The starting design was a nanobody (VHH) that lay across the strands of its target, a tail completion protein, with all three CDRs engaged and its framework against a neighbouring helix and loop.

Target sequence: MYIDAMAEACNLFDAEWSLTPIVYPNAPMPTIPSTGQYAGHYIRVYGGSTTVESELSTEKRKLDQGIITIDIHCPDGGAYITSGELAMEAAKIIDARYYDGVQFGTAAINRNAGYWPDGTNVTRIEVDYVCDYSY

Starting nanobody: EVQLVESGGGLVQTGDSLRLSCAASGSDSPILLMAWFRQAPGKQRELVARVFGDGDTGYADFAKVRFTISRDTAKQTVYLQMSSLRPEDTAVYYCAVYVSRTLYWGQGTQVTVSS

Predicted starting complex, target first:
Amino acid sequence: MYIDAMAEACNLFDAEWSLTPIVYPNAPMPTIPSTGQYAGHYIRVYGGSTTVESELSTEKRKLDQGIITIDIHCPDGGAYITSGELAMEAAKIIDARYYDGVQFGTAAINRNAGYWPDGTNVTRIEVDYVCDYSY
Amino acid sequence: EVQLVESGGGLVQTGDSLRLSCAASGSDSPILLMAWFRQAPGKQRELVARVFGDGDTGYADFAKVRFTISRDTAKQTVYLQMSSLRPEDTAVYYCAVYVSRTLYWGQGTQVTVSS
């Protein structure tokens, strides 16, 4: 059975993340609350790194690998400690996790990944993964 | 730098058993996957069995009954126990290890099963 690791990462965060809105690939921007503990904050889950290992699969079974990225978007002027707390909570969900046939690796957090065109500052989490499937 | 040391191959008779070993060294990061592949002359390399970091195992259809993969996490070593060997199992068997965004390959060990 085909396994889409990006879809599984999205499902995992959809099931377990509740602190801020989530921006999914190819989905419209959700409403971002302007009040509350995490006002102005949201996360973006995406991936798409294609790796060489997919070429080494047998004709009937594929070994897939790549990287999932979770960007913690903090509004300009937002507290540095808040983005750190959100990054740690996001990392806890996916770090070294096995979920729906996908083995995720160690979450690596970069506290200063720059800003997004919407003016938010980004803390970036990167997680590699492996999975295998038949099709 | 990850290094892989394979052992356990050889010449055996139909019906025999063999145990392959592959020890990984040089990684400071958790290994996400350890696997065995094989390649017979004139054929594409194919997955035999793999084990994920969490211990989940997977097998190719031809291996499900006769082969068992296992891992000793303390020694960072993966094993392939092969039973009821057949001439069609003759191949070079390769260890593969995925860690830190890189898939590492062993040099391979020859398994030859005679009639």
């Amino acid at each position: 059975m085909y396994i889409d690791a990006m879809a599984e990462a999205c499902n995992l965060f959809d099931a377990e993340w509740s602190l801020t809105p989530i921006v999914y690939p190819n989905a419209p921007m959700p409403t971002i609350p302007s009040t509350g503990q995490y006002a102005g904050h949201y996360i973006r889950v995406y991936g798409g790194s294609t790796t060489v290992e997919s070429e080494l699969s047998t004709e009937k079974r594929k070994l897939d690998q790549g990287i999932i990225t979770i960007d913690i978007h903090c509004p300009d002027g937002g507290a540095y400690i808040t983005s750190g707390e959100l990054a740690m909570e996001a990392a806890k969900i996916i770090d070294a996790r096995y979920y729906d046939g996908v083995q995720f690796g160690t979450a690596a957090i970069n506290r200063n990944a720059g800003y997004w065109p919407d003016g938010t500052n980004v803390t970036r989490i990167e997680v590699d993964y492996v999975c295998d499937y038949s099709y | 730098e990850v290094q892989l040391v394979e052992s356990g191959g050889g010449l055996v008779q139909t019906g025999d058993s063999l145990r392959l070993s592959c020890a990984a060294s040089g990684s400071d990061s958790p290994i996400l996957l350890m696997a065995w592949f094989r390649q017979a002359p004139g054929k594409q390399r194919e997955l035999v069995a793999r084990v994920f970091g969490d211990g989940d195992t997977g097998y190719a259809d031809f291996a499900k009954v006769r082969f068992t993969i296992s891992r000793d996490t303390a020694k960072q070593t993966v094993y392939l126990q092969m039973s009821s060997l057949r001439p069609e199992d003759t191949a070079v068997y390769y260890c593969a290890v995925y860690v830190s965004r890189t898939l590492y390959w062993g040099q391979g060990t020859q398994v030859t099963v005679s009639s």

Residues are numbered sequentially along each chain, not by an antibody scheme. The binder's Leu32 and Phe52 rested on the target strands that carry Gln103 and Val130, while its Arg50 and Arg101 formed salt bridges with target Asp132 and Glu126, respectively. Every structure and effect on binding described here was computed rather than measured.

## Trial 1: position 98

Binding-wise, mutating the binder's tyrosine 98 to phenylalanine was predicted to change little, so the starting design remained the running best. This CDR3 ring still lay against target Gln65 and Val130, but without its hydroxyl it no longer hydrogen-bonded to Gln65. That bond apparently contributed little, as often happens when water can satisfy the same groups.

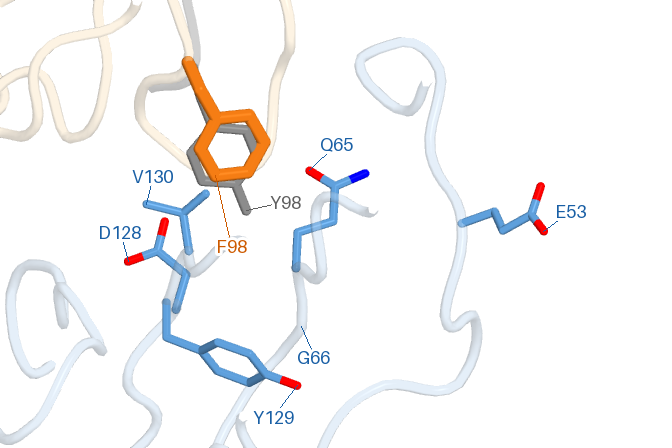
Tyrosine 98 to phenylalanine beside target Gln65 and Val130, with the old side chain gray, the new one orange and target residues blue. Each close-up shows one of several predicted models, with close polar atoms joined by dashes; some don't hold up in repeat predictions, and the text doesn't count them.

## Trial 2: positions 32 and 101

Against the running best, leucine 32 to isoleucine with arginine 101 to isoleucine lost heavily on predicted binding. In CDR1, Leu32 had touched target Gly105, Asp128 and Tyr129. In CDR3, Arg101 had paired with target Glu126 and made a backbone hydrogen bond with Asp128. The variant could not be placed reliably, so there were no new contacts to show which mutation was responsible.

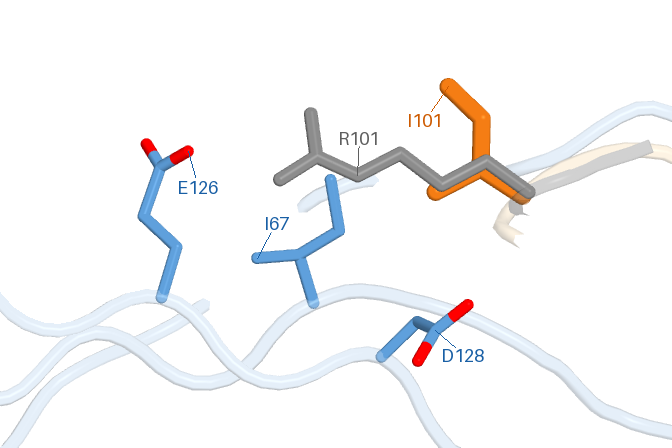
Arginine 101 to isoleucine, overlaid on the earlier design's pose, near target Ile67, Glu126 and Asp128.

## Trial 3: positions 50 and 53

With arginine 50 to lysine and glycine 53 to arginine, both in CDR2, predicted affinity went sharply down. Arg50 had bridged to target Asp132, while Gly53 had only grazed target Gln103. Again no dependable binding arrangement emerged. The shorter lysine may have paired poorly, or arginine may not have fitted where glycine sat.

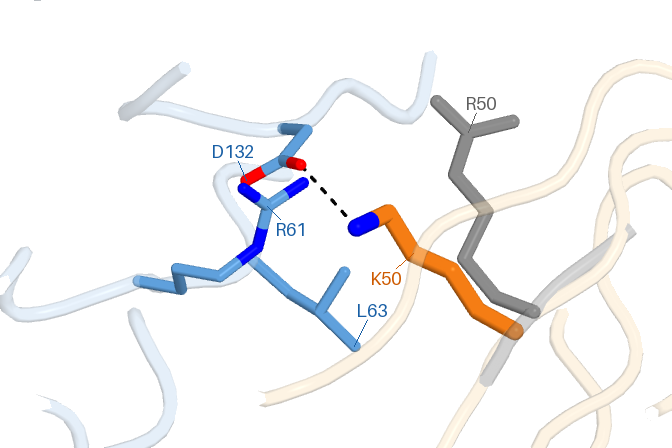
Arginine 50 to lysine, with target Arg61, Leu63 and Asp132.

## Trial 4: position 54

The aspartate 54 to glycine variant had improved predicted binding and became the running best. This CDR2 position gave up its contact with target Tyr98 but kept its backbone hydrogen bond to Gln103. Elsewhere, binder Leu32 reached target Gln103, and binder Arg101 lost its backbone bond to target Asp128. Glycine's flexibility may have let the loop settle, or shedding a negative charge may have suited this rather acidic surface.

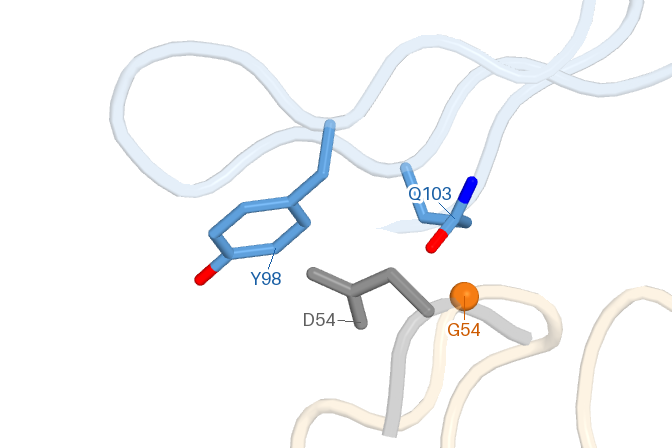
Aspartate 54 to glycine, next to target Tyr98 and Gln103.

## Trial 5: positions 58 and 103

Glycine 58 to valine with leucine 103 to phenylalanine was expected to bind far less well than the running best. In CDR2, Val58 met target Arg61, where glycine had had no lasting partner. In CDR3, Phe103 kept target Leu56 but exchanged Glu55 for Gln65. Binder Gly53 gained a backbone hydrogen bond to target Gln103, while framework Arg45 and Trp105 both lost hydrogen bonds with target Glu55. Added bulk may have disturbed the fit against the helix.

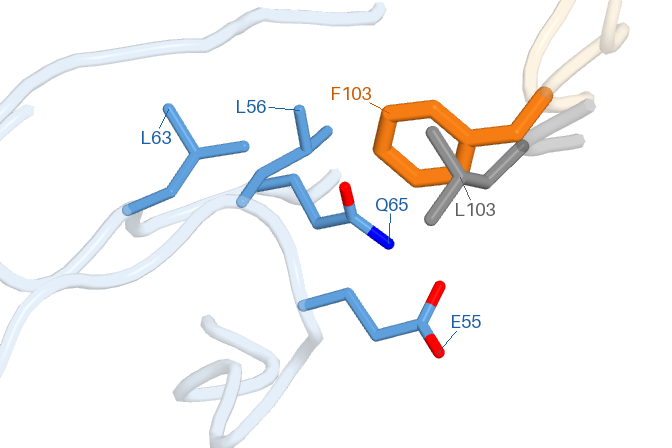
Leucine 103 to phenylalanine, among target Glu55, Leu56, Leu63 and Gln65.

## Trial 6: positions 54 and 56

Mutating glycine 54 to aspartate and aspartate 56 to asparagine brought computed affinity down. In CDR2, Asn56 leaned on target Tyr98 as the aspartate had, and the restored Asp54 touched both Tyr98 and Gln103. However, binder Leu32 lost target Gln103, and framework contacts with target Glu55 and Thr58 disappeared. Given trial 4, the reversal at 54 plausibly explained at least part of the loss.

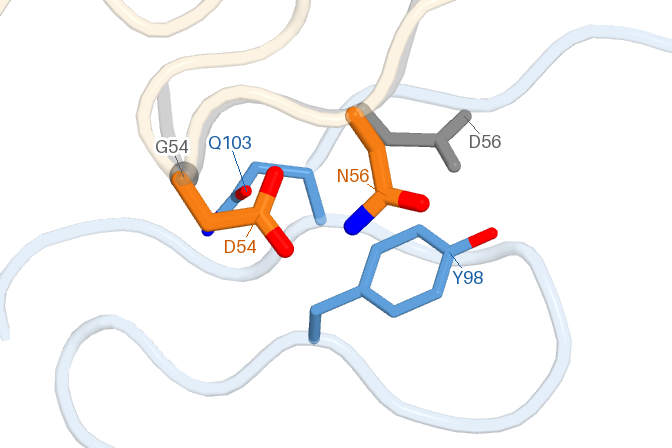
Glycine 54 to aspartate and aspartate 56 to asparagine, with target Tyr98 and Gln103.

## Trial 7: positions 52 and 56

In the variant combining phenylalanine 52 to methionine with aspartate 56 to serine, modelled binding was impaired. Met52 preserved the CDR2 ring's contacts with target Gln103, Val130 and Cys131 but not Tyr98, to which binder Ser56 now hydrogen-bonded. Contacts with target Glu55 and Thr58 also fell away. A flexible chain may have replaced the flat ring poorly, though the serine could have shared the blame.

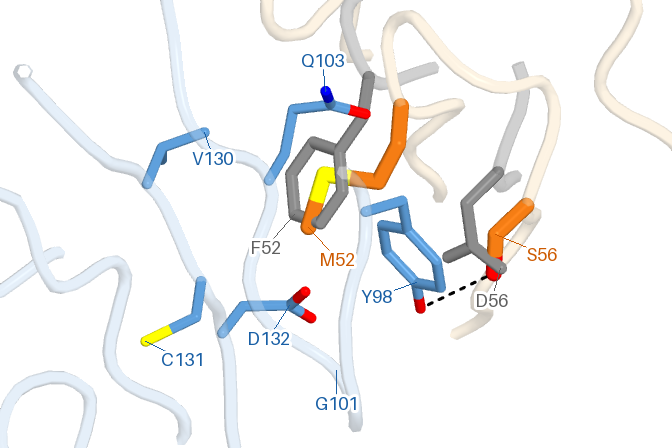
Phenylalanine 52 to methionine and aspartate 56 to serine, facing target Tyr98, Gln103, Val130 and Cys131.

## Trial 8: positions 33 and 101

Against the running best, leucine 33 to phenylalanine with arginine 101 to isoleucine was predicted to lose by a wide margin. In CDR1, Phe33 kept target Leu63 but traded Leu56 for Val130. Binder Ile101 still touched target Ile67 but could not form the salt bridge with Glu126. Either the larger ring or the missing charge could have been costly.

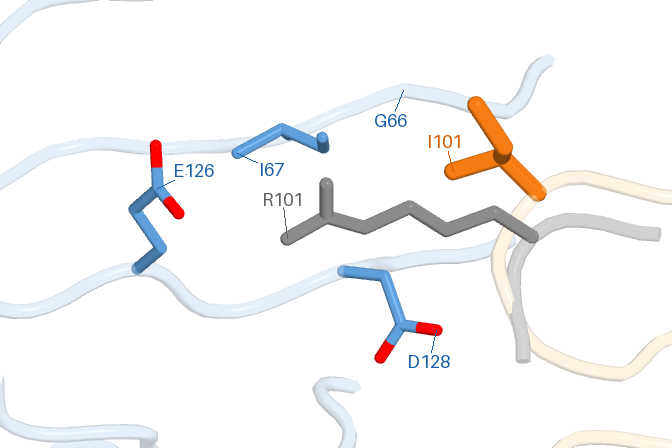
Arginine 101 to isoleucine, beside target Ile67, Glu126 and Asp128.

## Trial 9: position 52

Phenylalanine 52 to isoleucine lowered predicted affinity. The ring had spanned target Tyr98, Gln103, Val130 and Cys131, whereas isoleucine reached only Val130. The nanobody shifted, bringing its Pro30 onto target Ala96 and Thr106 and taking its Asp56 off target Tyr98. This suggested that the broad aromatic face helped seat the binder in a way hydrophobicity alone did not.

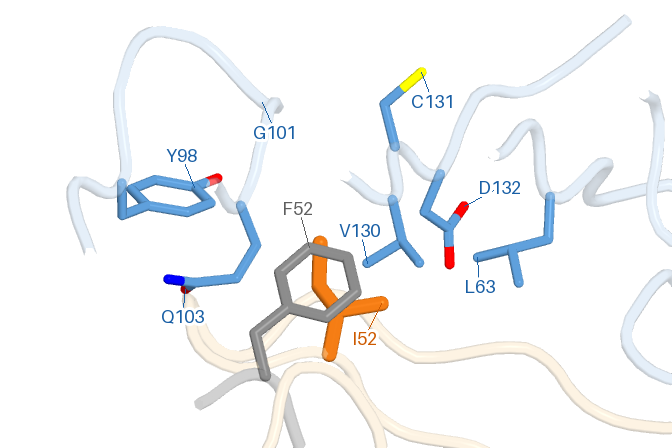
Phenylalanine 52 to isoleucine, with target Tyr98, Gln103, Val130 and Cys131.

## Trial 10: position 32

Binding-wise, the leucine 32 to asparagine variant was predicted to be impaired. Leucine had nestled among target Gln103, Gly105, Asp128, Tyr129 and Val130. Asparagine replaced all that with a hydrogen bond to Asp128, and binder Arg101 regained its backbone bond to the same residue. These bonds apparently did not repay the lost packing and the cost of stripping water from an amide.

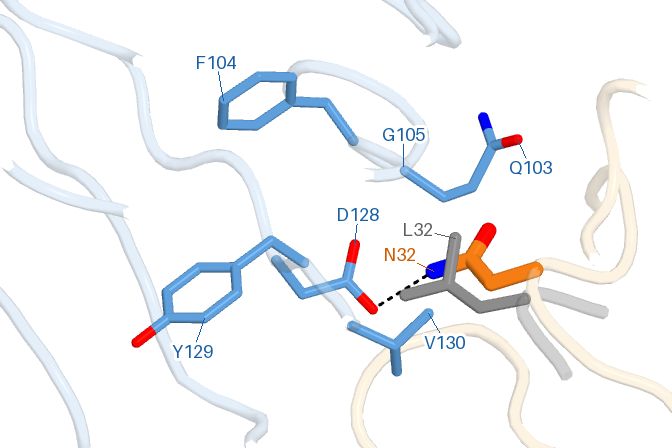
Leucine 32 to asparagine, among target Gln103, Gly105, Asp128, Tyr129 and Val130.

## Trial 11: positions 56 and 101

Aspartate 56 to tyrosine with arginine 101 to tyrosine lost to the running best on computed binding. Binder Tyr56 found no partner beyond target Tyr98. Binder Tyr101 kept target Ile67 and added packing and a backbone hydrogen bond with Asp128, but gave up the Glu126 salt bridge. That may have been a poor exchange, although the two mutations were not separated.

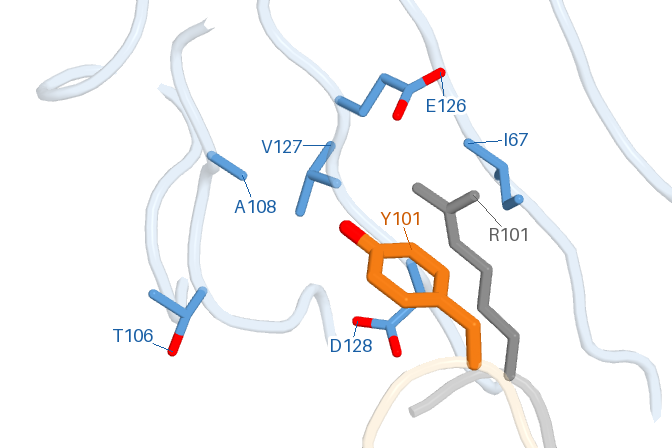
Arginine 101 to tyrosine, near target Ile67, Glu126 and Asp128.

## Trial 12: positions 30 and 98

With proline 30 to tyrosine and tyrosine 98 to phenylalanine, predicted affinity went up, and both joined Gly54 in the running best. In CDR1, proline had only brushed target Thr106, whereas Tyr30 lay against Ala96 and Gly105. Binder Phe98 kept target Gln65 and Val130 and added Leu56. Since phenylalanine alone had tied in trial 1, the tyrosine seemed the likelier contributor, though it was never tested alone. Framework contacts with target Glu55 and Thr58 vanished here too, so they were probably dispensable.

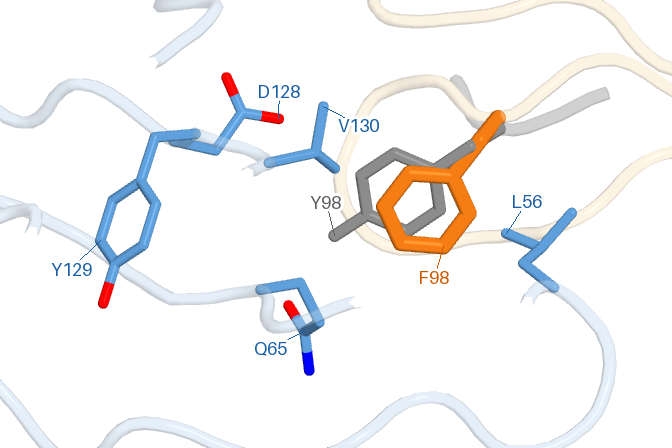
Tyrosine 98 to phenylalanine, with target Leu56, Gln65 and Val130.

## Trial 13: position 56

The aspartate 56 to arginine variant showed improved modelled binding and was carried forward as the running best. Arginine gave up a hydrogen bond to target Tyr98 but stayed against that residue and formed a salt bridge with Asp132. Binder Leu32 and Leu33 gained target Phe104 and Val130, respectively, and binder Arg50 bonded to the backbone of target Leu56, although binder Phe52 left target Tyr98. Pairing with the acid plausibly outweighed any repulsion from nearby target Arg61.

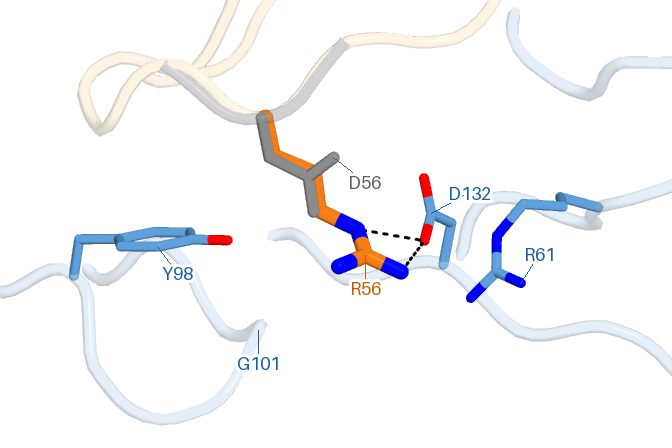
Aspartate 56 to arginine, beside target Arg61, Tyr98 and Asp132.

## Trial 14: position 103

Against the running best, leucine 103 to phenylalanine fell far behind in predicted binding. Both side chains touched target Leu56, so the local contacts did not explain the drop. Farther away, binder Arg56 lost packing against target Asp132, and binder Asp61 lost both a backbone hydrogen bond and a like-charge approach to target Glu59. The ring may have nudged the wider interface, and could also have accounted for trial 5.

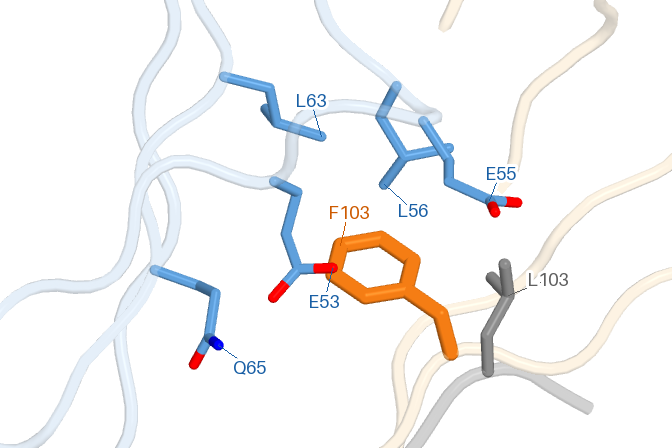
Leucine 103 to phenylalanine, near target Glu53, Glu55 and Leu56.

## Trial 15: positions 50 and 56

Arginine 50 to tyrosine with arginine 56 to asparagine sent computed affinity steeply down. Binder Tyr50 hydrogen-bonded to target Asp132 but lost Leu56, and binder Asn56 retained only target Tyr98. Neither could form a salt bridge with Asp132, which probably mattered more than gains elsewhere, including a restored bridge between binder Arg101 and target Glu126.

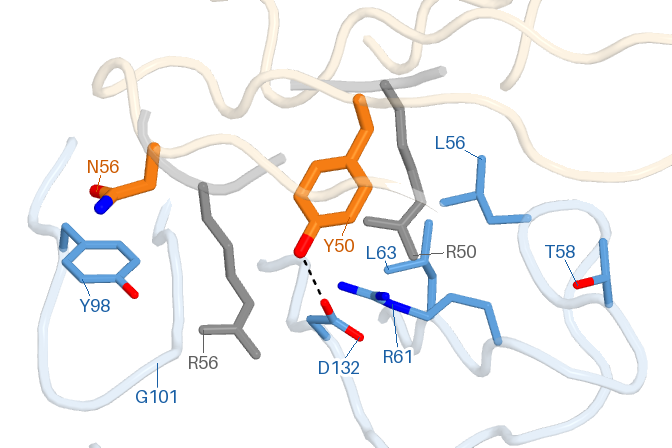
Arginine 50 to tyrosine and arginine 56 to asparagine, with target Leu56, Arg61, Tyr98 and Asp132.

## The final design and its lessons

The best design overall came from trial 13 and carried proline 30 to tyrosine, aspartate 54 to glycine, aspartate 56 to arginine and tyrosine 98 to phenylalanine. It was predicted to bind far better than the start, with a confidently modelled interface.

Final nanobody: EVQLVESGGGLVQTGDSLRLSCAASGSDSYILLMAWFRQAPGKQRELVARVFGGGRTGYADFAKVRFTISRDTAKQTVYLQMSSLRPEDTAVYYCAVFVSRTLYWGQGTQVTVSS

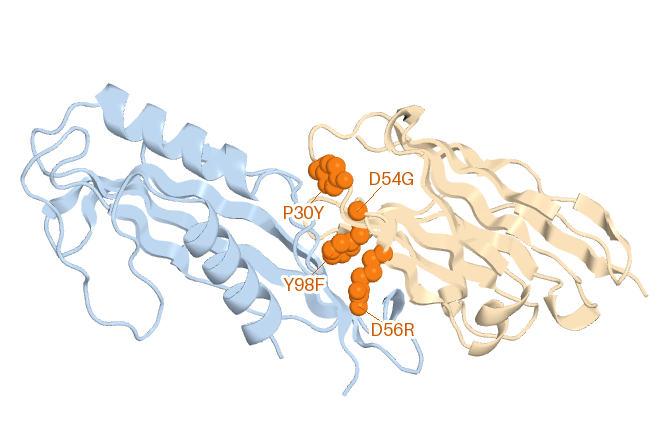
The whole final complex, with the target pale blue, the binder pale orange and side chains that differ from the start as orange spheres.

The predictions favored a binder that covered the target strands around Gln103, Gly105 and Val130 with well-fitted nonpolar side chains, most clearly leucine at 32 and phenylalanine at 52. Beside that patch, they favored arginines at binder positions 50 and 56 converging on target Asp132, with the evidence cleanest for 56, and glycine over aspartate at 54. Tyrosine at 30 and phenylalanine at 98 helped as a pair, and the ring at 98 needed no hydroxyl. Leu33 and Arg101 seemed worth keeping, though neither was mutated alone.

The changes to avoid, on these predictions, were a polar amide at 32, a branched aliphatic side chain in place of the ring at 52, removal of both positive charges facing target Asp132, and phenylalanine at 103, where the smaller leucine better suited the helix around target Leu56.